# A minibinder against phage shock protein PspA

The target was phage shock protein PspA from Pseudomonadota.

Target sequence: MGLFSRLGDIINSNINAMLDSAENPEKIARLIIQEMEDTLVEVRTAAARAMADKKEMEREIAYYTNVRDDWEKKAGVAIDKGREDLARGALTAKQKAAGEIDRREHAMQAAEDAFEKHQSDLGKLQAKLDEAKAKHRALMMRREAAEQRIRMRSQTYDGRVDDALARYASVERKVDEMEAYADTIQGREPSLEDEFAALERDEAVEKELEALKKSRGQSSTQSNQGEG

Starting binder: DDSFEKLAREFSSKDKEEQFFFLRFMLRILKRHLKDNGDDDDKVIKVLERLLKRFKSIKDEKERREFFIFFVKEAFKYLNQ

Folding the sequences together gives this model.
């Protein structure tokens, strides 16, 4: 189990309690998300370093394999020429190169194991980050609803408050515009249901207007059809 | 109050290494918050950093819990500003 995946679990298990202690929970959630994103970068960097280490070991293994094979050839030549003293030296050098290969193979396996562990940590930490982002969006929606109720109830003007709400609304409007644009790519026509709903709203306004006119100047004429 | 008690219970259920990483995570959040506000309160950060280094040398579990409560309360005083 990787340290970074444990950190993600620790953060998520405590995030609600941290937010309950905050006077501005959506701000604290943003800070948590930013720190988790920085942690993801650190894990990605560690994974890249592990892969680079693996590739370096592969190159060194290739080099020492050539060295080993060359000394084996030299040992054979020395035997053919009756020089047992040189053959022993060549075989000693061959075994030294083989040891270097073995050490690099173990180091390469350790680097691969580290890479796989970091990849697993990335997946788990990303899932926890997505969960934290969902909690942050829920907090933003609850704050927006609360601010809307306050504005409707009090109708109090405050230039500082209005400026903050205007900036927040501008960001939300941009998101809404991108979503609406995506919808126009997928489907351009309002549904038939939407058009009938709009028509029904217009009819309701007209009926209310007619009722208002009748209450102020005319007796209503009743016309009902009981066909059962 | 009740939120700090929940944190203290969760903190006590973790091993010492997990406890250290949580406190360091909180300190990083505080640093980010103070930087965003343009408030350079180096004294608070430096004190909390010294306290965090001391945390690893605390062997008594009751002492670690008391340290946690103090550390978190001090951090939240500034996070709530």
């Amino acid at each position: 189990m990787g340290l970074f995946s444990r950190l993600g679990d620790i953060i998520n298990s405590n995030i609600n309690a941290m937010l309950d202690s905050a006077e501005n929970p959506e701000k604290i959630a943003r800070l948590i998300i930013q720190e988790m994103e920085d942690t993801l970068v650190e894990v990605r960097t560690a994974a890249a370093r592990a892969m680079a280490d693996k590739k370096e070991m592969e190159r060194e293994i290739a080099y020492y394999t050539n060295v080993r094979d060359d000394w084996e050839k030299k040992a054979g030549v020395a035997i053919d020429k009756g020089r047992e003293d040189l053959a022993r030296g060549a075989l000693t050098a061959k075994q030294k190169a083989a040891g270097e290969i073995d050490r690099r193979e173990h180091a390469m396996q350790a680097a691969e194991d580290a890479f796989e562990k970091h990849q697993s940590d990335l997946g788990k930490l990303q899932a926890k980050l997505d969960e934290a982002k969902a909690k942050h969006r829920a907090l933003m929606m609850r704050r927006e609803a609360a601010e809307q109720r306050i504005r409707m109830r009090s109708q109090t003007y405050d230039g500082r408050v209005d400026d903050a709400l205007a900036r927040y609304a501008s960001v939300e409007r941009k998101v809404d515009e991108m979503e609406a644009y995506a919808d126009t790519i997928q489907g351009r026509e309002p549904s038939l249901e939407d058009e009938f709903a709009a028509l029904e709203r217009d009819e309701a306004v007209e009926k209310e207007l007619e009722a208002l006119k009748k209450s102020r100047g005319q007796s209503s004429t009743q016309s009902n059809q009981g066909e059962g | 109050d009740d939120s700090f008690e929940k944190l203290a219970r969760e903190f006590s259920s973790k091993d010492k290494e997990e406890q250290f990483f949580f406190l360091r995570f909180m300190l990083r959040i505080l640093k980010r918050h103070l930087k965003d506000n343009g408030d350079d309160d180096d004294k608070v950060i430096k004190v909390l950093e010294r306290l965090l280094k001391r945390f690893k040398s605390i062997k008594d579990e009751k002492e670690r819990r008391e340290f946690f409560i103090f550390f978190v309360k001090e951090a939240f005083k500034y996070l709530n500003q």

All structures here were computed, and every verdict on binding is a prediction from the modelled interface, not a measurement.

## The binder's first two helices

The first mutant carried F21A in binder helix 2, where Phe21 had rested against target Leu3 and Leu7. With this swap in place, predicted binding was stronger than for the starting design, and the mutant became the reference, the design to beat. The binder shifted, bringing Ala21 against target Asp9, while binder Arg24 gained a salt bridge to Asp9 and a hydrogen bond to Ser5. Removing the ring probably made room for this arrangement.

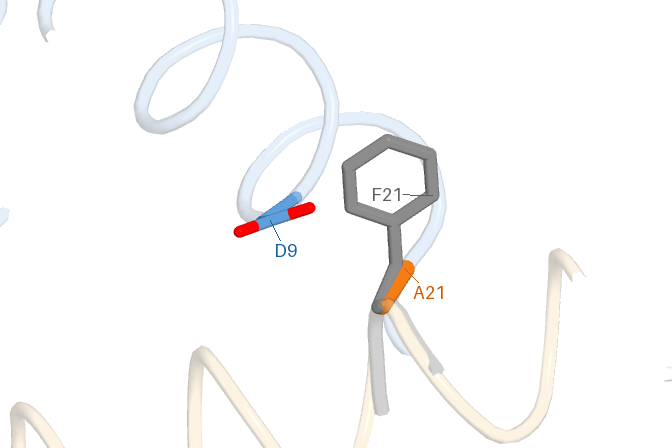
F21A beside target Asp9, with the old side chain gray, the new one orange and target residues blue. Each close-up shows one of several predicted models, with close polar atoms joined by dashes; the text follows the consensus of the predictions, so the two can differ.

Next came S3P in helix 1, where Ser3 touched target Ser21, and R65K in helix 4, which had no lasting target contact. The pair was a predicted improvement and was carried forward. Pro3 kept the contact and added a backbone hydrogen bond to Ser21, while Lys65 stayed clear. Proline may have steadied the start of the helix, but neither swap was tested alone.

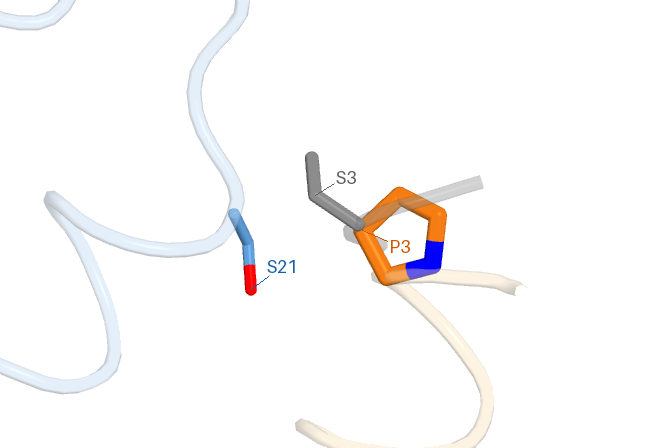
S3P beside target Ser21.

F22Q replaced a helix 2 ring lying against target Ser13 and Met18. Its computed effect was neutral, so the reference stood. Gln22 kept Ser13, lost Met18 and hydrogen-bonded to the backbone of Asn14, and binder Lys6 gained a salt bridge to target Asp20. Polar contacts apparently made up for the lost hydrophobic one.

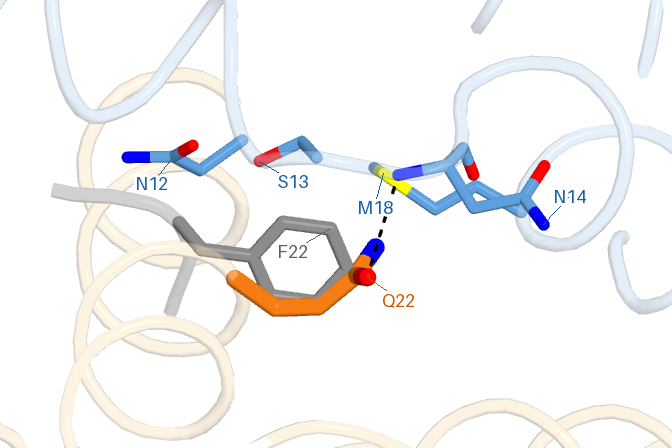
F22Q with target Asn12, Ser13, Asn14 and Met18.

## Helix 2 along target residues 30 to 35

The following mutant combined A21S, I29L, L51D and S57K. Ala21 had touched target Asp9, Ile29 had met Leu31, Ile32 and Glu35, and in helix 3 Leu51 had reached Ala182 while Ser57 had no partner. Introducing all four left predicted affinity about the same, and they were not kept. Ser21 hydrogen-bonded to Asp9, Leu29 traded Glu35 for Met18, and neither helix 3 position engaged the target. Binder Arg24 lost its bond to target Ser5, so gains and losses may have cancelled.

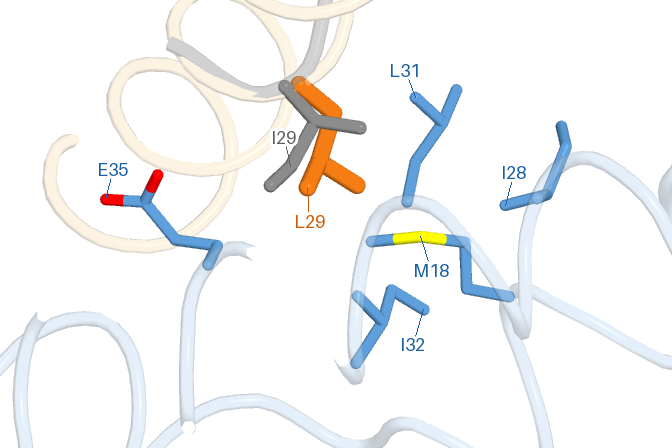
I29L with target Met18, Ile28, Leu31, Ile32 and Glu35.

I29L returned with V47K, F67L and K73M. Binder Val47 had touched target Met178 and Glu179, Phe67 had touched Ile185, and Lys73 had been free. Our model estimated that the set boosted binding, and it became the reference. Leu29 kept the partners of Ile29, and the other three made no lasting contact. In the shifted pose, binder Lys6 bonded to the backbone of target Asp20 and binder Glu10 met Asn14. Shedding the distant contacts may have let helix 1 settle, though no single swap could be credited.

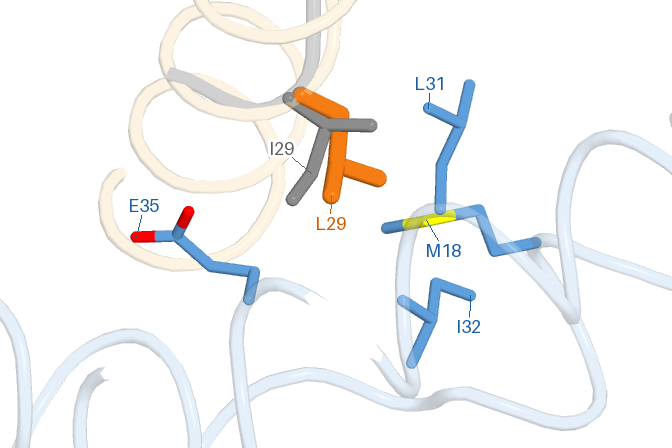
I29L with target Met18, Leu31, Ile32 and Glu35.

D36E lengthened a helix 2 acid that had only grazed target Gln34. Compared with the reference, it showed no change in predicted affinity and was set aside. Glu36 reached a salt bridge with target Arg30, but binder Gln81 lost its backbone hydrogen bond to Lys27, which perhaps offset the gain.

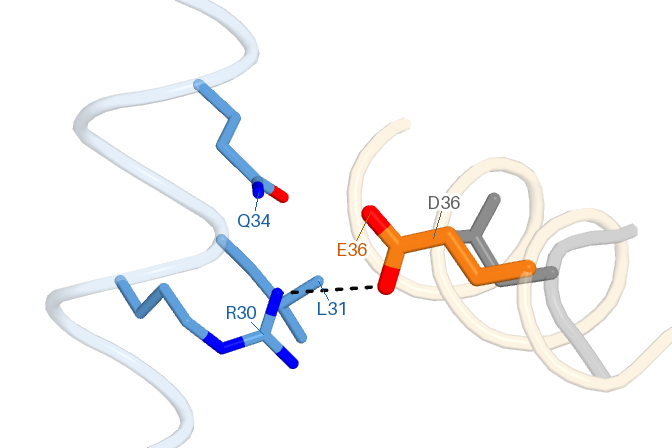
D36E with target Arg30, Leu31 and Gln34.

## The polar margins and helix 4

R24I and N80F came together. Binder Arg24 had formed the salt bridge with target Asp9, and Asn80, ending helix 4, had brushed Glu23, Asn24 and Lys27. With both in place, predicted binding was far weaker, and they were dropped. The binder could not be placed reliably, so no new contacts could be read. Hydrophobic groups in two polar settings were a plausible cause, but the blame could not be divided.

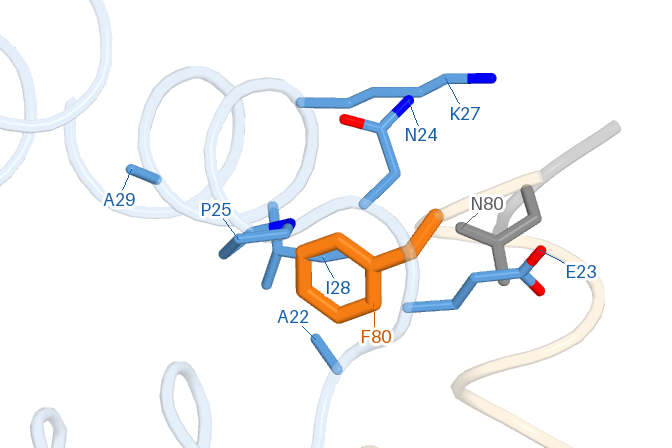
N80F, laid onto the reference pose, with target residues including Glu23, Asn24 and Lys27.

E63D shortened a helix 4 acid that had no regular target partner. It was a neutral change for predicted binding, and the reference stayed. Asp63 touched target Met178 and binder Glu66 formed a salt bridge with Lys174, but these outlying contacts seemed to add little.

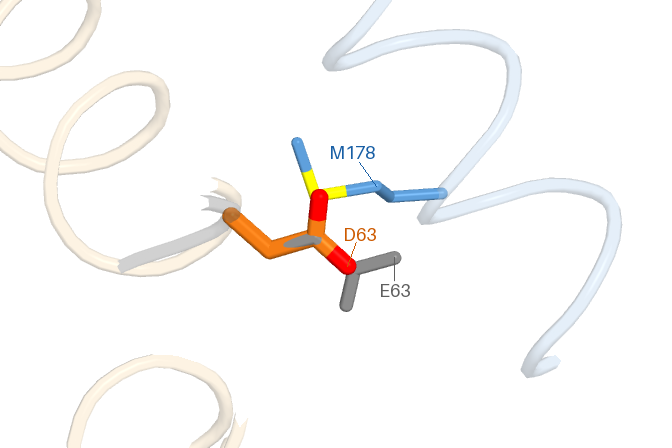
E63D beside target Met178.

F22Q was then paired with F76M. Phe22 now lay against target Asn14, Ala17 and Met18, and Phe76 in helix 4 covered Met18, Ser21, Ala22 and Ile28. The computed effect was again neutral, and neither was kept. Gln22 repeated its bond to the Asn14 backbone, while Met76 held only Met18 and Ala22. Binder Phe11 moved against target Asn14 and Ala17, possibly compensating.

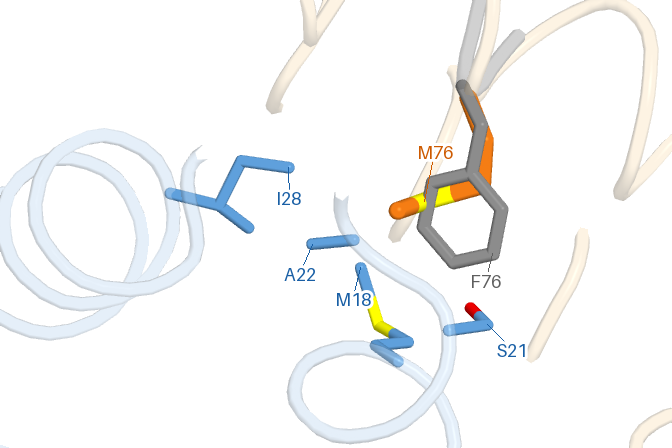
F76M with target Met18, Ser21, Ala22 and Ile28.

## The middle of helix 2 and the binder's flanks

Another mutant carried P3A, F25I, L67V and F70I. Phe25 in helix 2 had spanned target Ile10, Ser13, Ile15, Met18, Ile32 and Glu35, whereas Pro3 only skimmed Ser21, and Leu67 and Phe70 were unengaged. Introducing the set lowered predicted affinity, and it was discarded. Ile25 reached just Asp9, Ile10 and Met18. Ala3 still skimmed Ser21, Val67 stayed clear and Ile70 met target Val175. Losing the broad ring was the likeliest cause, though it was not isolated.

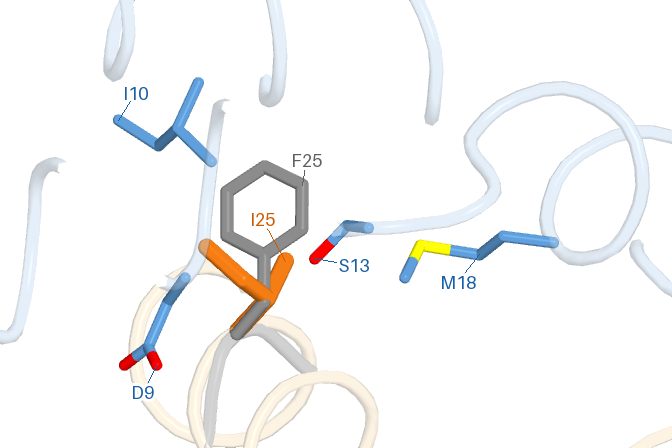
F25I with target Asp9, Ile10, Ser13 and Met18.

E66V and I69F changed two helix 4 residues without persistent target contacts. Our model estimated that they diminished binding, so the reference remained. Val66 grazed target Val171 and Lys174, and Phe69 found no partner. The pose moved, taking binder Phe22 off target Asn14 and Ala17, which suggested an indirect cost that the local contacts did not explain.

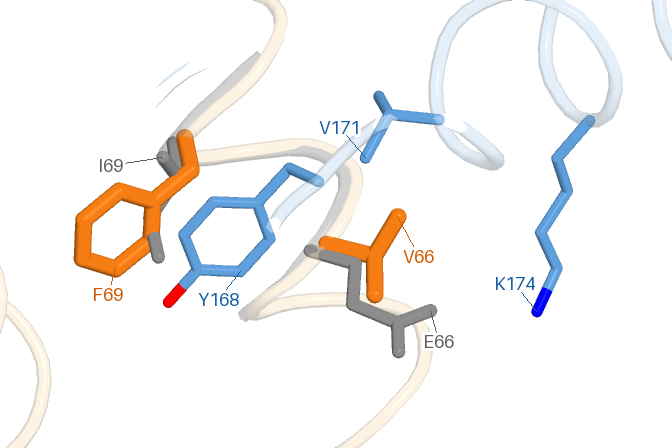
E66V and I69F with target Tyr168, Val171 and Lys174.

L29P was combined with E66N. Leu29 had sat against target Leu31, Ile32 and Glu35, while Glu66 had been free. This mutant showed a large loss of predicted affinity and was not retained. No trustworthy pose emerged. Proline cannot donate a backbone hydrogen bond, so within helix 2 it probably distorted the main binding element, although a share for E66N could not be excluded.

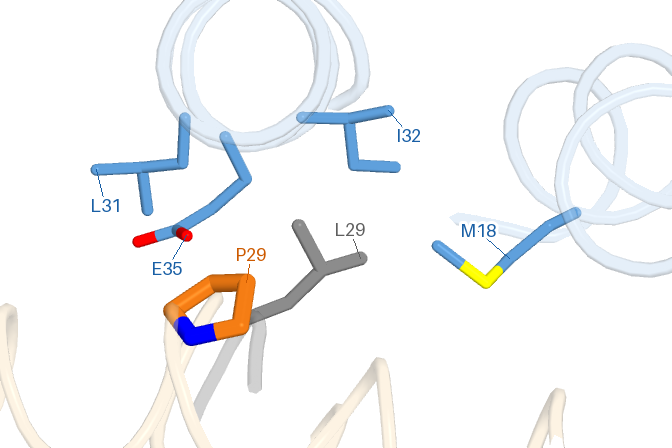
L29P with target Met18, Leu31, Ile32 and Glu35.

E18R and Q81A followed. Glu18 in helix 2 had lightly touched target Asn12, and the backbone of the terminal Gln81 had bonded to Lys27. With these swaps, predicted binding was weaker, and both were left behind. The binder adopted a different pose, with Arg18 bridging to target Asp9 but also lying near Arg6, and Ala81 only brushing Lys27. Charge repulsion and the lost bond may both have contributed.

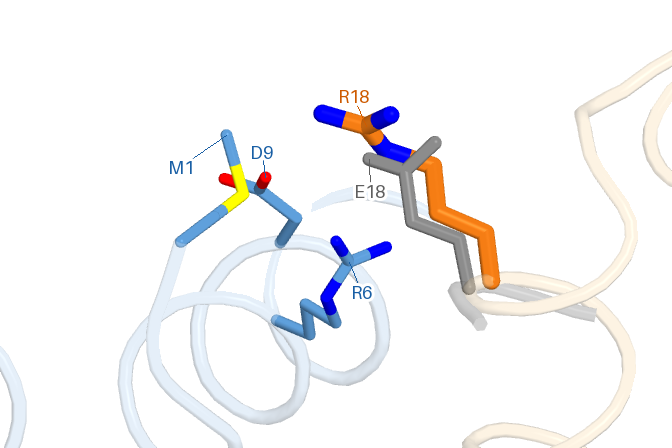
E18R with target Met1, Arg6 and Asp9.

## Helix 1 and the surface around target Met18 and Ser21

F4I and K77E, at positions without stable target contacts, joined F22Q and F76M, whose original rings flanked target Met18. The combination was a predicted setback and was dropped. Ile4 grazed target Ser21, Gln22 again bonded to the Asn14 backbone, Met76 kept only Ala22, and Glu77 stayed clear. Since F22Q with F76M had been neutral, the loss pointed to F4I, K77E or their interplay with that pair.

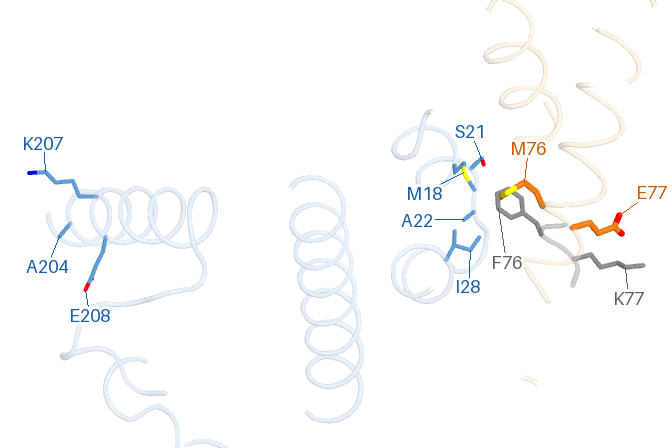
F76M and K77E with target residues including Met18, Ser21, Ala22 and Ile28.

F4V, F25Y, D36L and R54E were made together. Phe25 had been the broad hydrophobic contact and Asp36 had grazed target Gln34, while Phe4 and Arg54 stood apart from the target. The computed effect was a large reduction in binding, and the reference held. Tyr25 lost target Ile15 and Glu35, Val4 brushed Ser21, Leu36 brushed Leu31 and Gln34, and Glu54 touched nothing. A hydroxyl may have suited the greasy site poorly, but binder Lys6 and Glu10 also lost their hydrogen bonds, and the causes could not be separated.

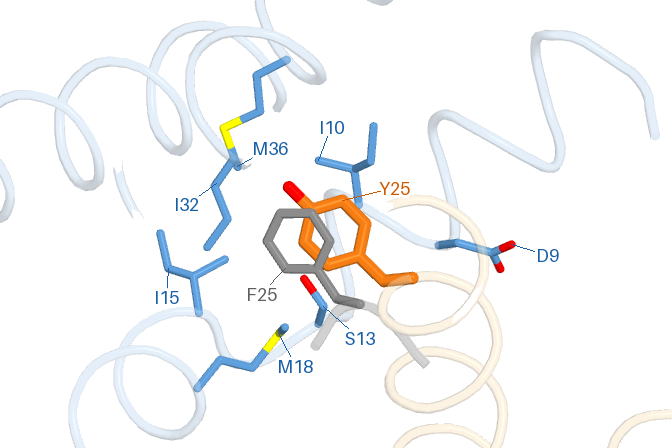
F25Y with target residues including Ile10, Ser13, Ile15, Met18 and Ile32.

F4I was also tried with L7M in helix 1, where Phe4 had been off the target and Leu7 had touched Ser21. Introducing them lowered predicted affinity, and they were not adopted. Ile4 met target Ser21 and Met7 reached Ala17 and Ser21, yet binder Lys6 and Glu10 lost their hydrogen bonds to Asp20 and Asn14. Every mutant replacing Phe4 fared worse, hinting that it helped position helix 1, though it was never changed alone.

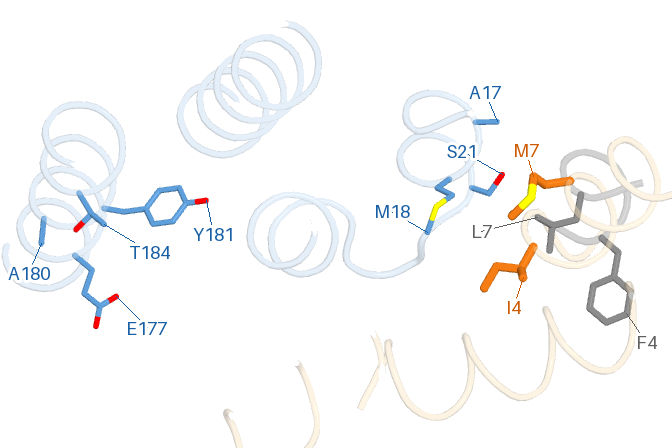
L7M and F4I with target residues including Ala17, Met18 and Ser21.

## What PspA wants from a binder

The best design was the fifth mutant, which had accumulated S3P, F21A, I29L, V47K, R65K, F67L and K73M and was predicted to bind far better than the start.

Final binder: DDPFEKLAREFSSKDKEEQFAFLRFMLRLLKRHLKDNGDDDDKVIKKLERLLKRFKSIKDEKERKELFIFFVMEAFKYLNQ

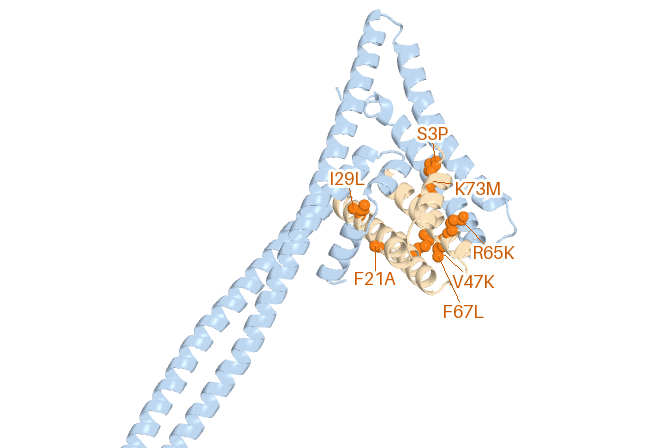
The final complex, with the target pale blue, the binder pale orange and side chains differing from the start as orange spheres.

The predictions favored an unbroken helix 2 laid across the target's N-terminal helices. Its hydrophobic center was Phe25, with Met26 against target Met18 and a leucine or isoleucine at 29 against Leu31 and Ile32. Position 21 did best small. Around this center, binder Arg24 paired with target Asp9, Arg28 with Glu35, and Arg32 with Glu35 and Asp38. Binder Phe76 and Leu79 covered target Ile28, while Lys6 and Glu10 tied helix 1 to Asp20 and Asn14. Glutamine at 22 was tolerated, alone or with methionine at 76, but extra salt bridges at the margins brought no predicted gain.

The changes to avoid, all inferred from combined swaps, were proline within helix 2, replacing Phe25 or Phe4, hydrophobic residues at 24 and 80, and a further positive charge near target Arg6.